Student: The target is a bacterial AMP-binding enzyme C-terminal domain-containing protein: MYSVEVEQVLYGYPSVLEAAVIGVPHEVWGEMVAAVIVPKPGQTIDLEELQAFCRQSLAGYKIPRKLFLVDQIPRNASGKVLKYKLREELIEQPQVK

The starting design is an 85-residue minibinder: SPHPGRVSLRVNAQGNILLHSPDGNTVIVFRLANREIFEYGLRELRALVRRIYRIRSPRERARLFIERGAEIKAEVKRLNAEAAQ

Predicted starting complex, target first:
């Protein structure tokens, strides 16, 4: 539910071409909000500036604490973001033997 | 845990190359397009990342992360173009 809310806010940020929100594991929080963003060509995004923008309309716990800058976001034929692929590609497994 | 104040380059099982900011909260993601150049390309990229923060303070590395990420992105682009011919 609130991933859509956060995504809508992210699309309001000037440098964002595409955005998706995923949860990533965190030692203290259990899971934290991560923004996955394709920036507009020739542009980039600073996490602190993005967070300041998000604070204008989002409660603190909804503000992304991690930012992945990617070249593309995987989607199915109907245009839906494949969040399971994003998690698979971006979330690092703990080193276990 | 990432080393505080360092930029680190990691590779996941999917072959994505993950460049982590000094605080670990921003990750720039790259992919080398050709498996034949993966070992060479990865070695080149690791050398470049090491050069970025060898001489600089942690604050300076954080400040320059995006700019140096763009340099690494350009190198990935060059390696991928070279592999395609």
């Amino acid at each position: 539910m609130y991933s859509v809310e956060v995504e809508q806010v992210l699309y309001g940020y000037p440098s964002v071409l595409e955005a998706a929100v995923i949860g990533v594991p965190h030692e203290v929080w259990g899971e934290m909000v991560a923004a996955v963003i394709v920036p507009k060509p020739g542009q980039t995004i600073d996490l602190e500036e993005l967070q300041a923008f998000c604070r204008q309309s989002l409660a603190g716990y909804k503000i992304p604490r991690k930012l992945f800058l990617v070249d593309q976001i995987p989607r199915n034929a109907s245009g839906k973001v494949l969040k399971y692929k994003l998690r698979e590609e971006l979330i690092e497994q703990p080193q276990v033997k | 845990s990432p080393h505080p104040g360092r930029v680190s380059l990691r590779v996941n099982a999917q072959g994505n190359i993950l460049l982590h900011s000094p605080d670990g909260n921003t990750v720039i993601v790259f992919r080398l397009a050709n498996r034949e150049i993966f070992e060479y390309g990865l070695r080149e990229l690791r050398a470049l990342v090491r050069r970025i923060y060898r001489i600089r303070s942690p604050r300076e590395r954080a400040r320059l992360f995006i700019e140096r990420g763009a340099e690494i992105k350009a190198e990935v682009k060059r390696l991928n173009a070279e592999a395609a011919q």

Where do they meet?

Tutor: All the complexes here are modelled, so every binding outcome is a prediction rather than a measurement. The binder's third strand pairs with a target strand: N25, V27 and V29 make backbone hydrogen bonds with target L67 and L69. The binder's second helix reaches target T44 and D71, while its first two strands face an acidic stretch of the target, E88, E89 and E92. Each step changes the best binder so far, which we call the parent.

Student: The first step is G to W at position 24 and T to Y at position 26. G24, in a loop, grazes target K66, and T26 rests against target L67. Does the pair cost us anything in binding?

Tutor: Yes, predicted binding falls sharply, and the start remains the parent. No reliable bound arrangement emerges. Two large rings may crowd the approach to the paired strands, but neither can be blamed alone.

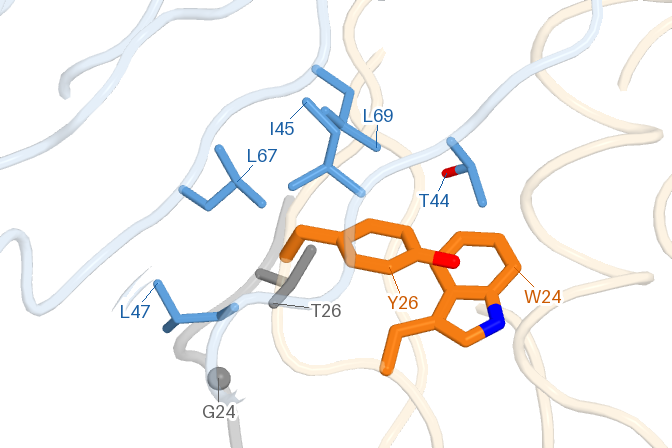
T to Y at position 26 and G to W at position 24, with old side chains gray, new ones orange, and target residues including I45, L67 and L69 blue. Only one of the repeated predictions is pictured each time, with dashes for its possible hydrogen bonds; a bond that most other predictions lack is treated as absent in the text.

Student: Next, N to D at position 25 accompanies T to Y at position 26. Both old residues contact target L67, N25 through its backbone. Tell me whether this binds better or worse than the parent.

Tutor: Far worse, by prediction. D25 keeps the backbone bond, and Y26 lies against target I45, L67 and L69, hydrogen bonding to the I45 backbone. But the binder shifts, and its L18 leaves target E92. Accommodating the ring may disturb the wider fit, though the new charge could also matter.

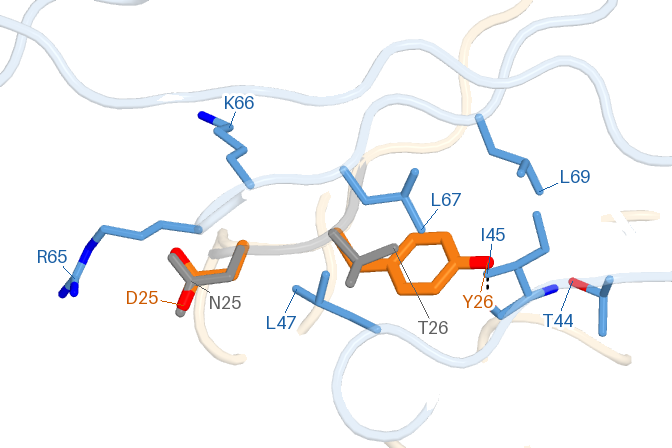
T to Y at position 26 and N to D at position 25, near target I45, K66, L67 and L69.

Student: Binder R10 forms a salt bridge with target E92, while R56 has no lasting contact. I'm worried R to S at position 10, with R to K at position 56, might wreck binding. Should I be?

Tutor: No, predicted binding is about the same, and the parent stays. S10 hydrogen bonds to target E92, and K56 remains uninvolved. The salt bridge seems replaceable.

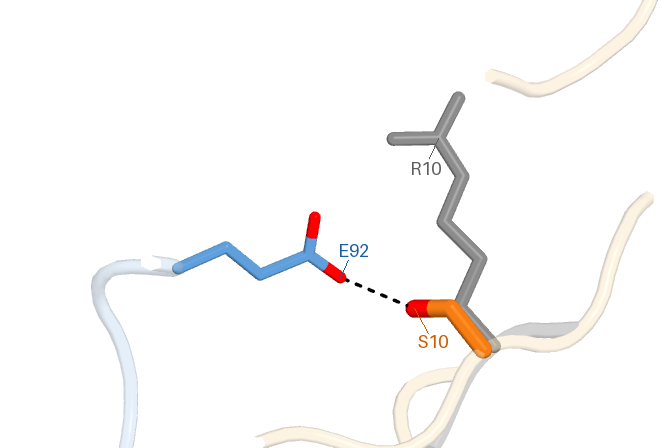
R to S at position 10, beside target E92.

Student: N16, on the binder's second strand, hydrogen bonds to the backbone of target E89. What's the verdict on N to Y at position 16?

Tutor: Neutral in the predictions, so it isn't kept. Y16 leans on target E89, and binder L18 loses touch with target E92. The ring's packing may roughly repay what is lost.

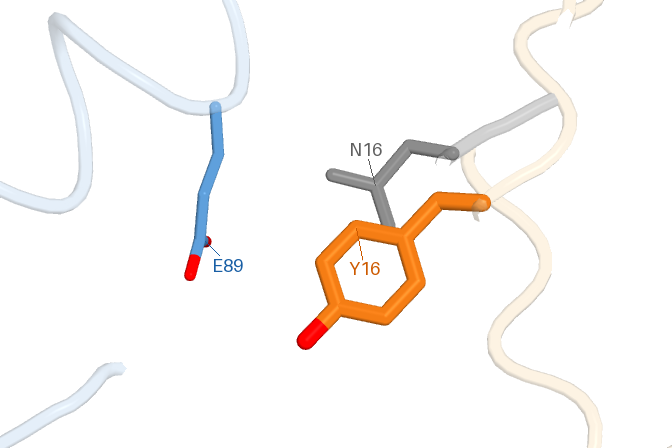
N to Y at position 16, beside target E89.

Student: I66, on the binder's second helix, sits against target T44. Would you be able to tell me whether I to N at position 66 damages the interface?

Tutor: No, it is predicted to benefit binding, and this becomes the parent. N66 still touches target T44 and adds a hydrogen bond to the backbone of target I45. Elsewhere, binder G24 gains a backbone bond to target K66, while L18 leaves target E92. The amide probably helps by satisfying an exposed backbone group, which isoleucine cannot do.

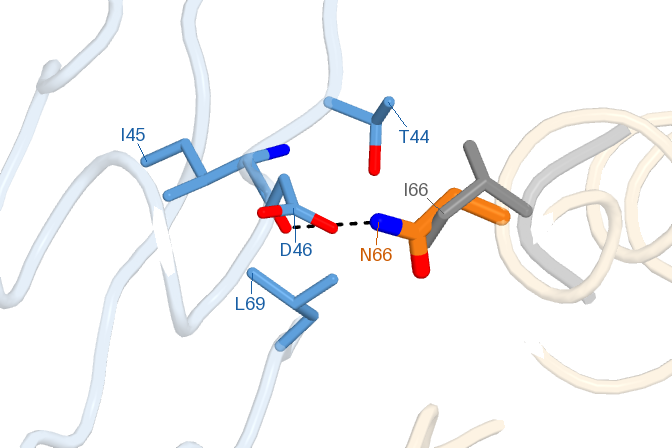
I to N at position 66, with target T44, I45, D46 and L69.

Student: Binder R10 still pairs with target E92, and Q14 skims target E88 and E89. Does R to K at position 10, with Q to F at position 14, cost us anything?

Tutor: No cost; predicted binding holds, and the parent stays. K10 has no stable partner, while F14 settles against both target E88 and E89. A loss and a gain may cancel, or both may be unimportant.

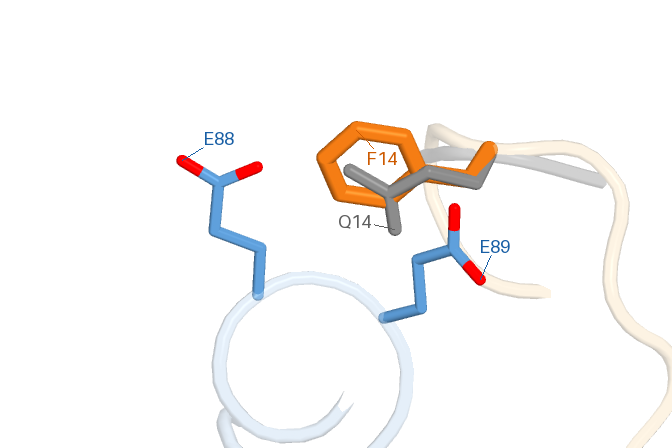
Q to F at position 14, with target E88 and E89.

Student: Now T to V at position 26 and V to R at position 27. T26 touches target L67, and V27 lies against target F68 in the middle of the strand pairing. Is binding better or worse?

Tutor: Predicted to be much worse, with no dependable placement of the binder. A long, charged arginine plausibly suits that hydrophobic spot poorly, though losing the threonine hydroxyl may contribute.

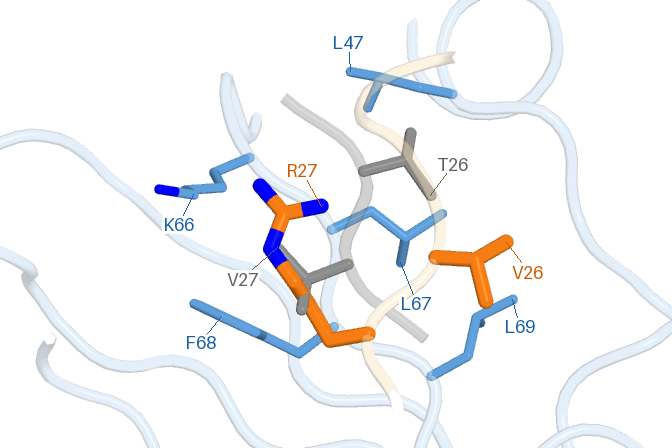
V to R at position 27 and T to V at position 26, near target L67, F68 and L69.

Student: Binder N25 bonds to the backbone of target L67, and F38, on the first helix, has no regular target contact. Should I worry about N to H at position 25 with F to Y at position 38?

Tutor: Yes, binding is predicted to worsen. H25 keeps the backbone bond and Y38 stays out of the interface, so the contacts don't explain the drop.

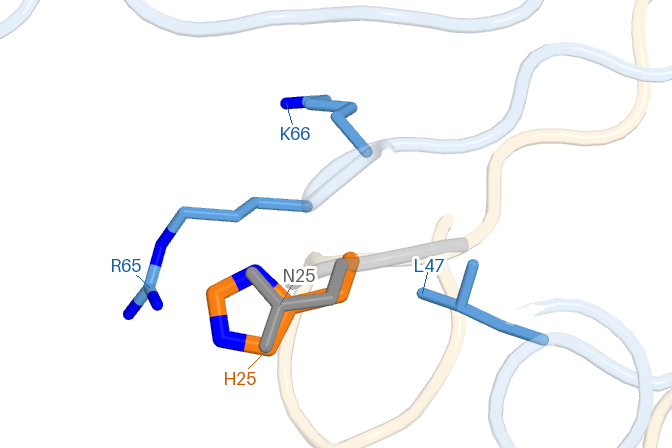
N to H at position 25, with target L47, R65 and K66.

Student: What's the verdict on Q to K at position 14 with H to F at position 20? In the parent, Q14 only brushes target E88 and E89, and H20 brushes target E92.

Tutor: Neutral: computed binding is about level, and neither is kept. K14 grazes target E88, and F20 grazes target K66. The binder's R10 salt bridge and G24 hydrogen bond both disappear, suggesting that neither is essential.

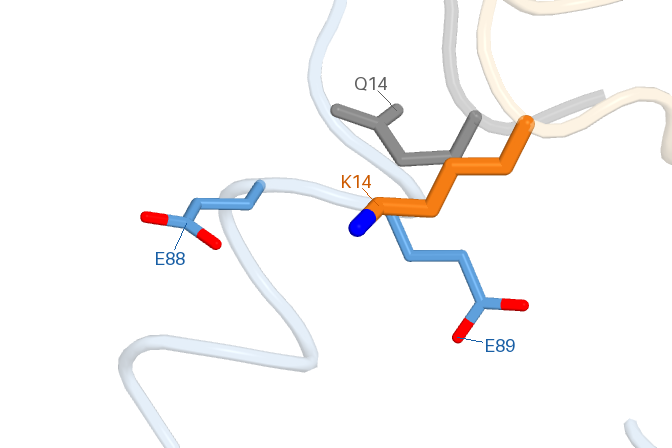
Q to K at position 14, with target E88 and E89.

Student: Given that light contact with target E92, can you tell me whether H to K at position 20 damages the interface?

Tutor: No, binding is expected to hold, and the parent stays. K20 hardly meets target E92 either, and the binder's G24 bond is lost. An opposite charge probably offers little unless it forms a steady pair.

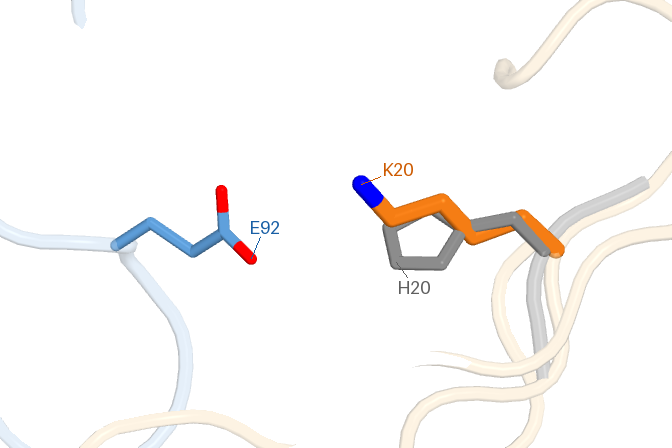
H to K at position 20, near target E92.

Student: Does R to M at position 10, replacing the salt bridge partner of target E92, cost us binding?

Tutor: No cost is predicted, and no gain to carry forward. M10 rests against target P94 instead. Again, this position appears not to need a charge.

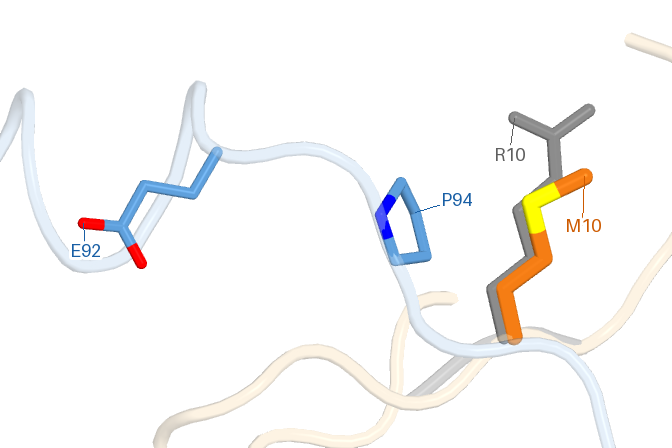
R to M at position 10, with target E92 and P94.

Student: Binder N16 now just brushes target E89, while N66 touches target T44 and bonds to I45. Tell me whether N to F at position 16, with N to G at position 66, leaves binding better or worse.

Tutor: Far worse in the predictions, which give no trustworthy complex. Glycine removes the side chain that meets the target loop and can destabilize a helix. Since position 16 tolerates tyrosine, glycine is the likelier cause, but this step doesn't separate them.

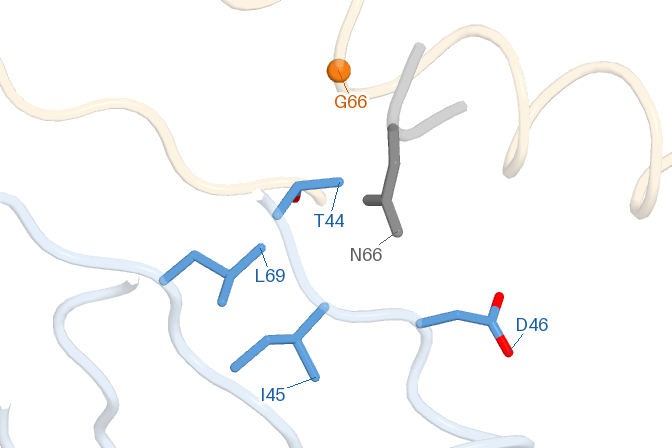
N to G at position 66, overlaid on the parent's pose, near target T44, I45 and D46.

Student: I'm worried about N to F at position 25 with N to L at position 66. The old residues hydrogen bond to target L67 and I45, respectively. Should I be?

Tutor: No, the pair is predicted to enhance binding, and both enter the parent. F25 keeps the backbone bond and adds packing against target M32. L66 lies against target D46, while the bonds from binder N66 and G24 are gone. An aromatic ring against methionine is a plausible gain, but the credit belongs to the pair.

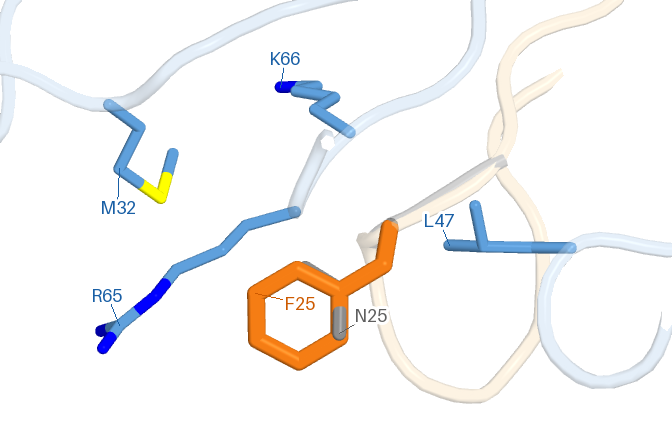
N to F at position 25, with target M32, L47, R65 and K66.

Student: With binder L66 resting on target D46, what's the verdict on L to H at position 66?

Tutor: Unfavourable, with much weaker predicted binding. H66 touches target T44 and hydrogen bonds to it. Binder L18 regains target E92, while Q14 loses target E89. Perhaps the rigid ring fits this loop less well than leucine or asparagine, though the contacts don't account for so large a fall.

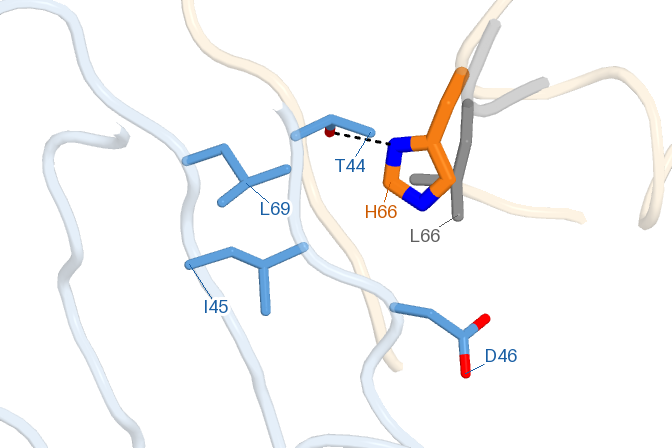
L to H at position 66, with target T44, I45, D46 and L69.

Student: Binder R10 pairs with target E92, and T26 sits on target L67. Would you be able to tell me whether R to A at position 10, with T to E at position 26, damages the interface?

Tutor: Yes, predicted binding suffers badly, and no convincing bound position is found. Position 10 accepts other replacements, so suspicion falls on E26, which would put a charge beside the target's leucines.

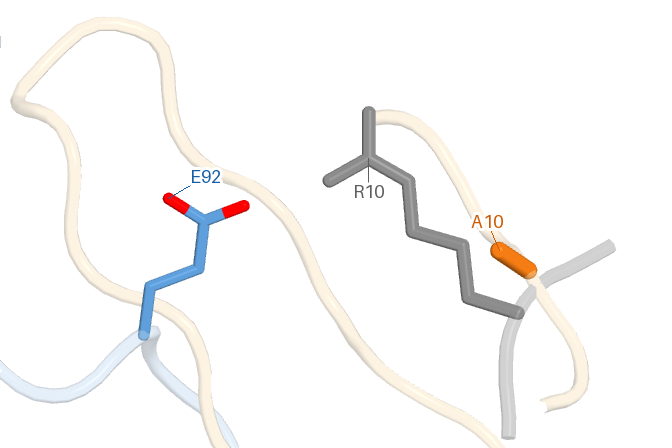
R to A at position 10, overlaid on the parent's pose, near target E92.

Student: Binder Q14 now lies against target E89, and V29 bonds to the backbone of target L69 while touching V70. Does Q to K at position 14, with V to I at position 29, cost us anything?

Tutor: Yes, predicted binding is weaker. Those contacts persist, I29 and binder L18 reach target L90, and binder L9 gains a backbone bond with target V96. The added contacts leave the loss unexplained. K14 appears in an earlier neutral step, so the larger isoleucine may be straining the fit.

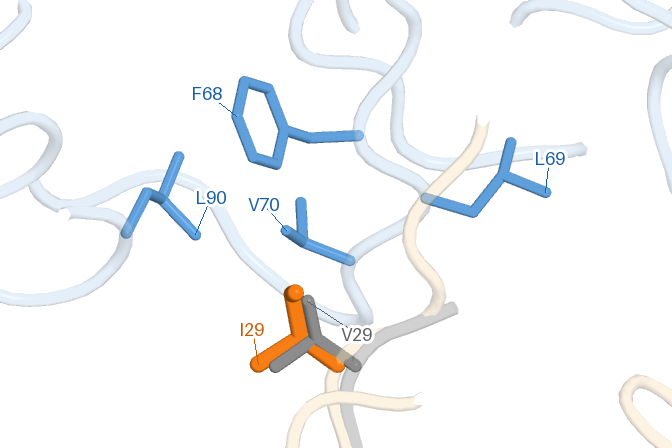
V to I at position 29, with target F68, L69, V70 and L90.

Student: On the binder's second helix, A62 has no lasting contact, while K73 touches target V70 and forms a salt bridge with D71. Should I worry about A to R at position 62 with K to Q at position 73?

Tutor: No, binding is predicted to improve, and both are kept. R62 forms a salt bridge with target D46. Q73 hydrogen bonds to the backbone of target L69 and lies against V70 and D71. Binder R31 takes over the bridge to target D71 and bonds to the backbone of target Q72. Binder N16 bonds to target E89 as Q14 leaves it. Better-matched polar partners probably explain the gain, though neither change is tested alone.

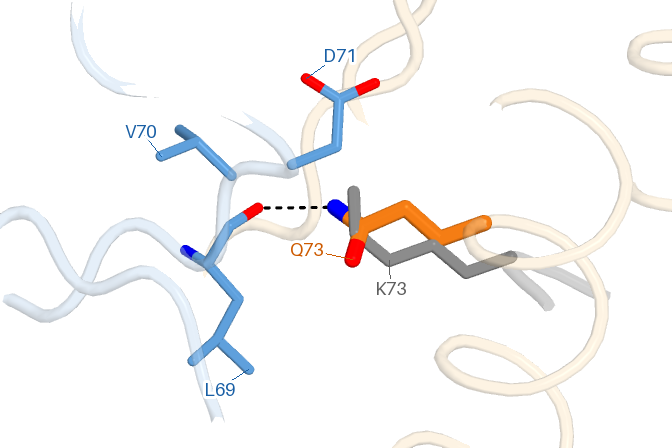
K to Q at position 73, with target L69, V70 and D71.

Student: Which design comes out best overall?

Tutor: That one, which differs from the start by F25, R62, L66 and Q73. It is predicted to bind far better than the start, with a confidently modelled interface: SPHPGRVSLRVNAQGNILLHSPDGFTVIVFRLANREIFEYGLRELRALVRRIYRIRSPRERRRLFLERGAEIQAEVKRLNAEAAQ

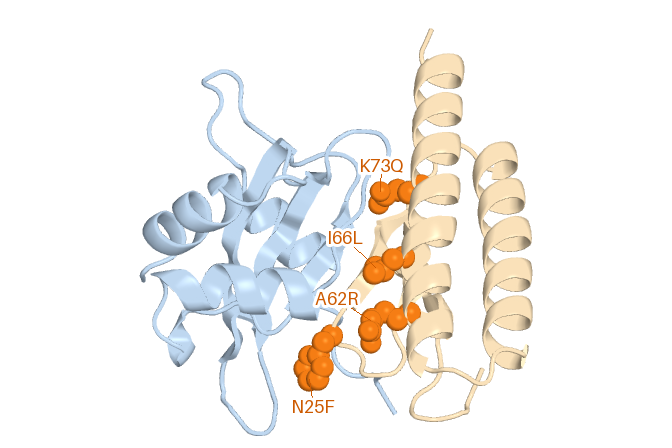
The final complex, with the target pale blue, the binder pale orange, and side chains that differ from the start as orange spheres.

Student: So what does this target want from a binder?

Tutor: The predictions favor a strand that pairs with the backbone of target L67 and L69, with hydrophobic V27, I28 and V29 covering target F68, L69, V70 and L90. They favor phenylalanine at binder position 25, against target M32, together with leucine at 66, where asparagine also beats isoleucine. Around that core, they favor arginines at binder positions 62 and 31 facing target D46 and D71, and glutamine at 73 reaching the target backbone. Binder positions 10, 14, 16 and 20 look more permissive.

They argue against histidine at binder position 66. Less certainly, because these changes come in pairs, they disfavor glycine there, bulk at 24, bulk or charge at 26, arginine at 27, histidine or aspartate at 25, and isoleucine at 29.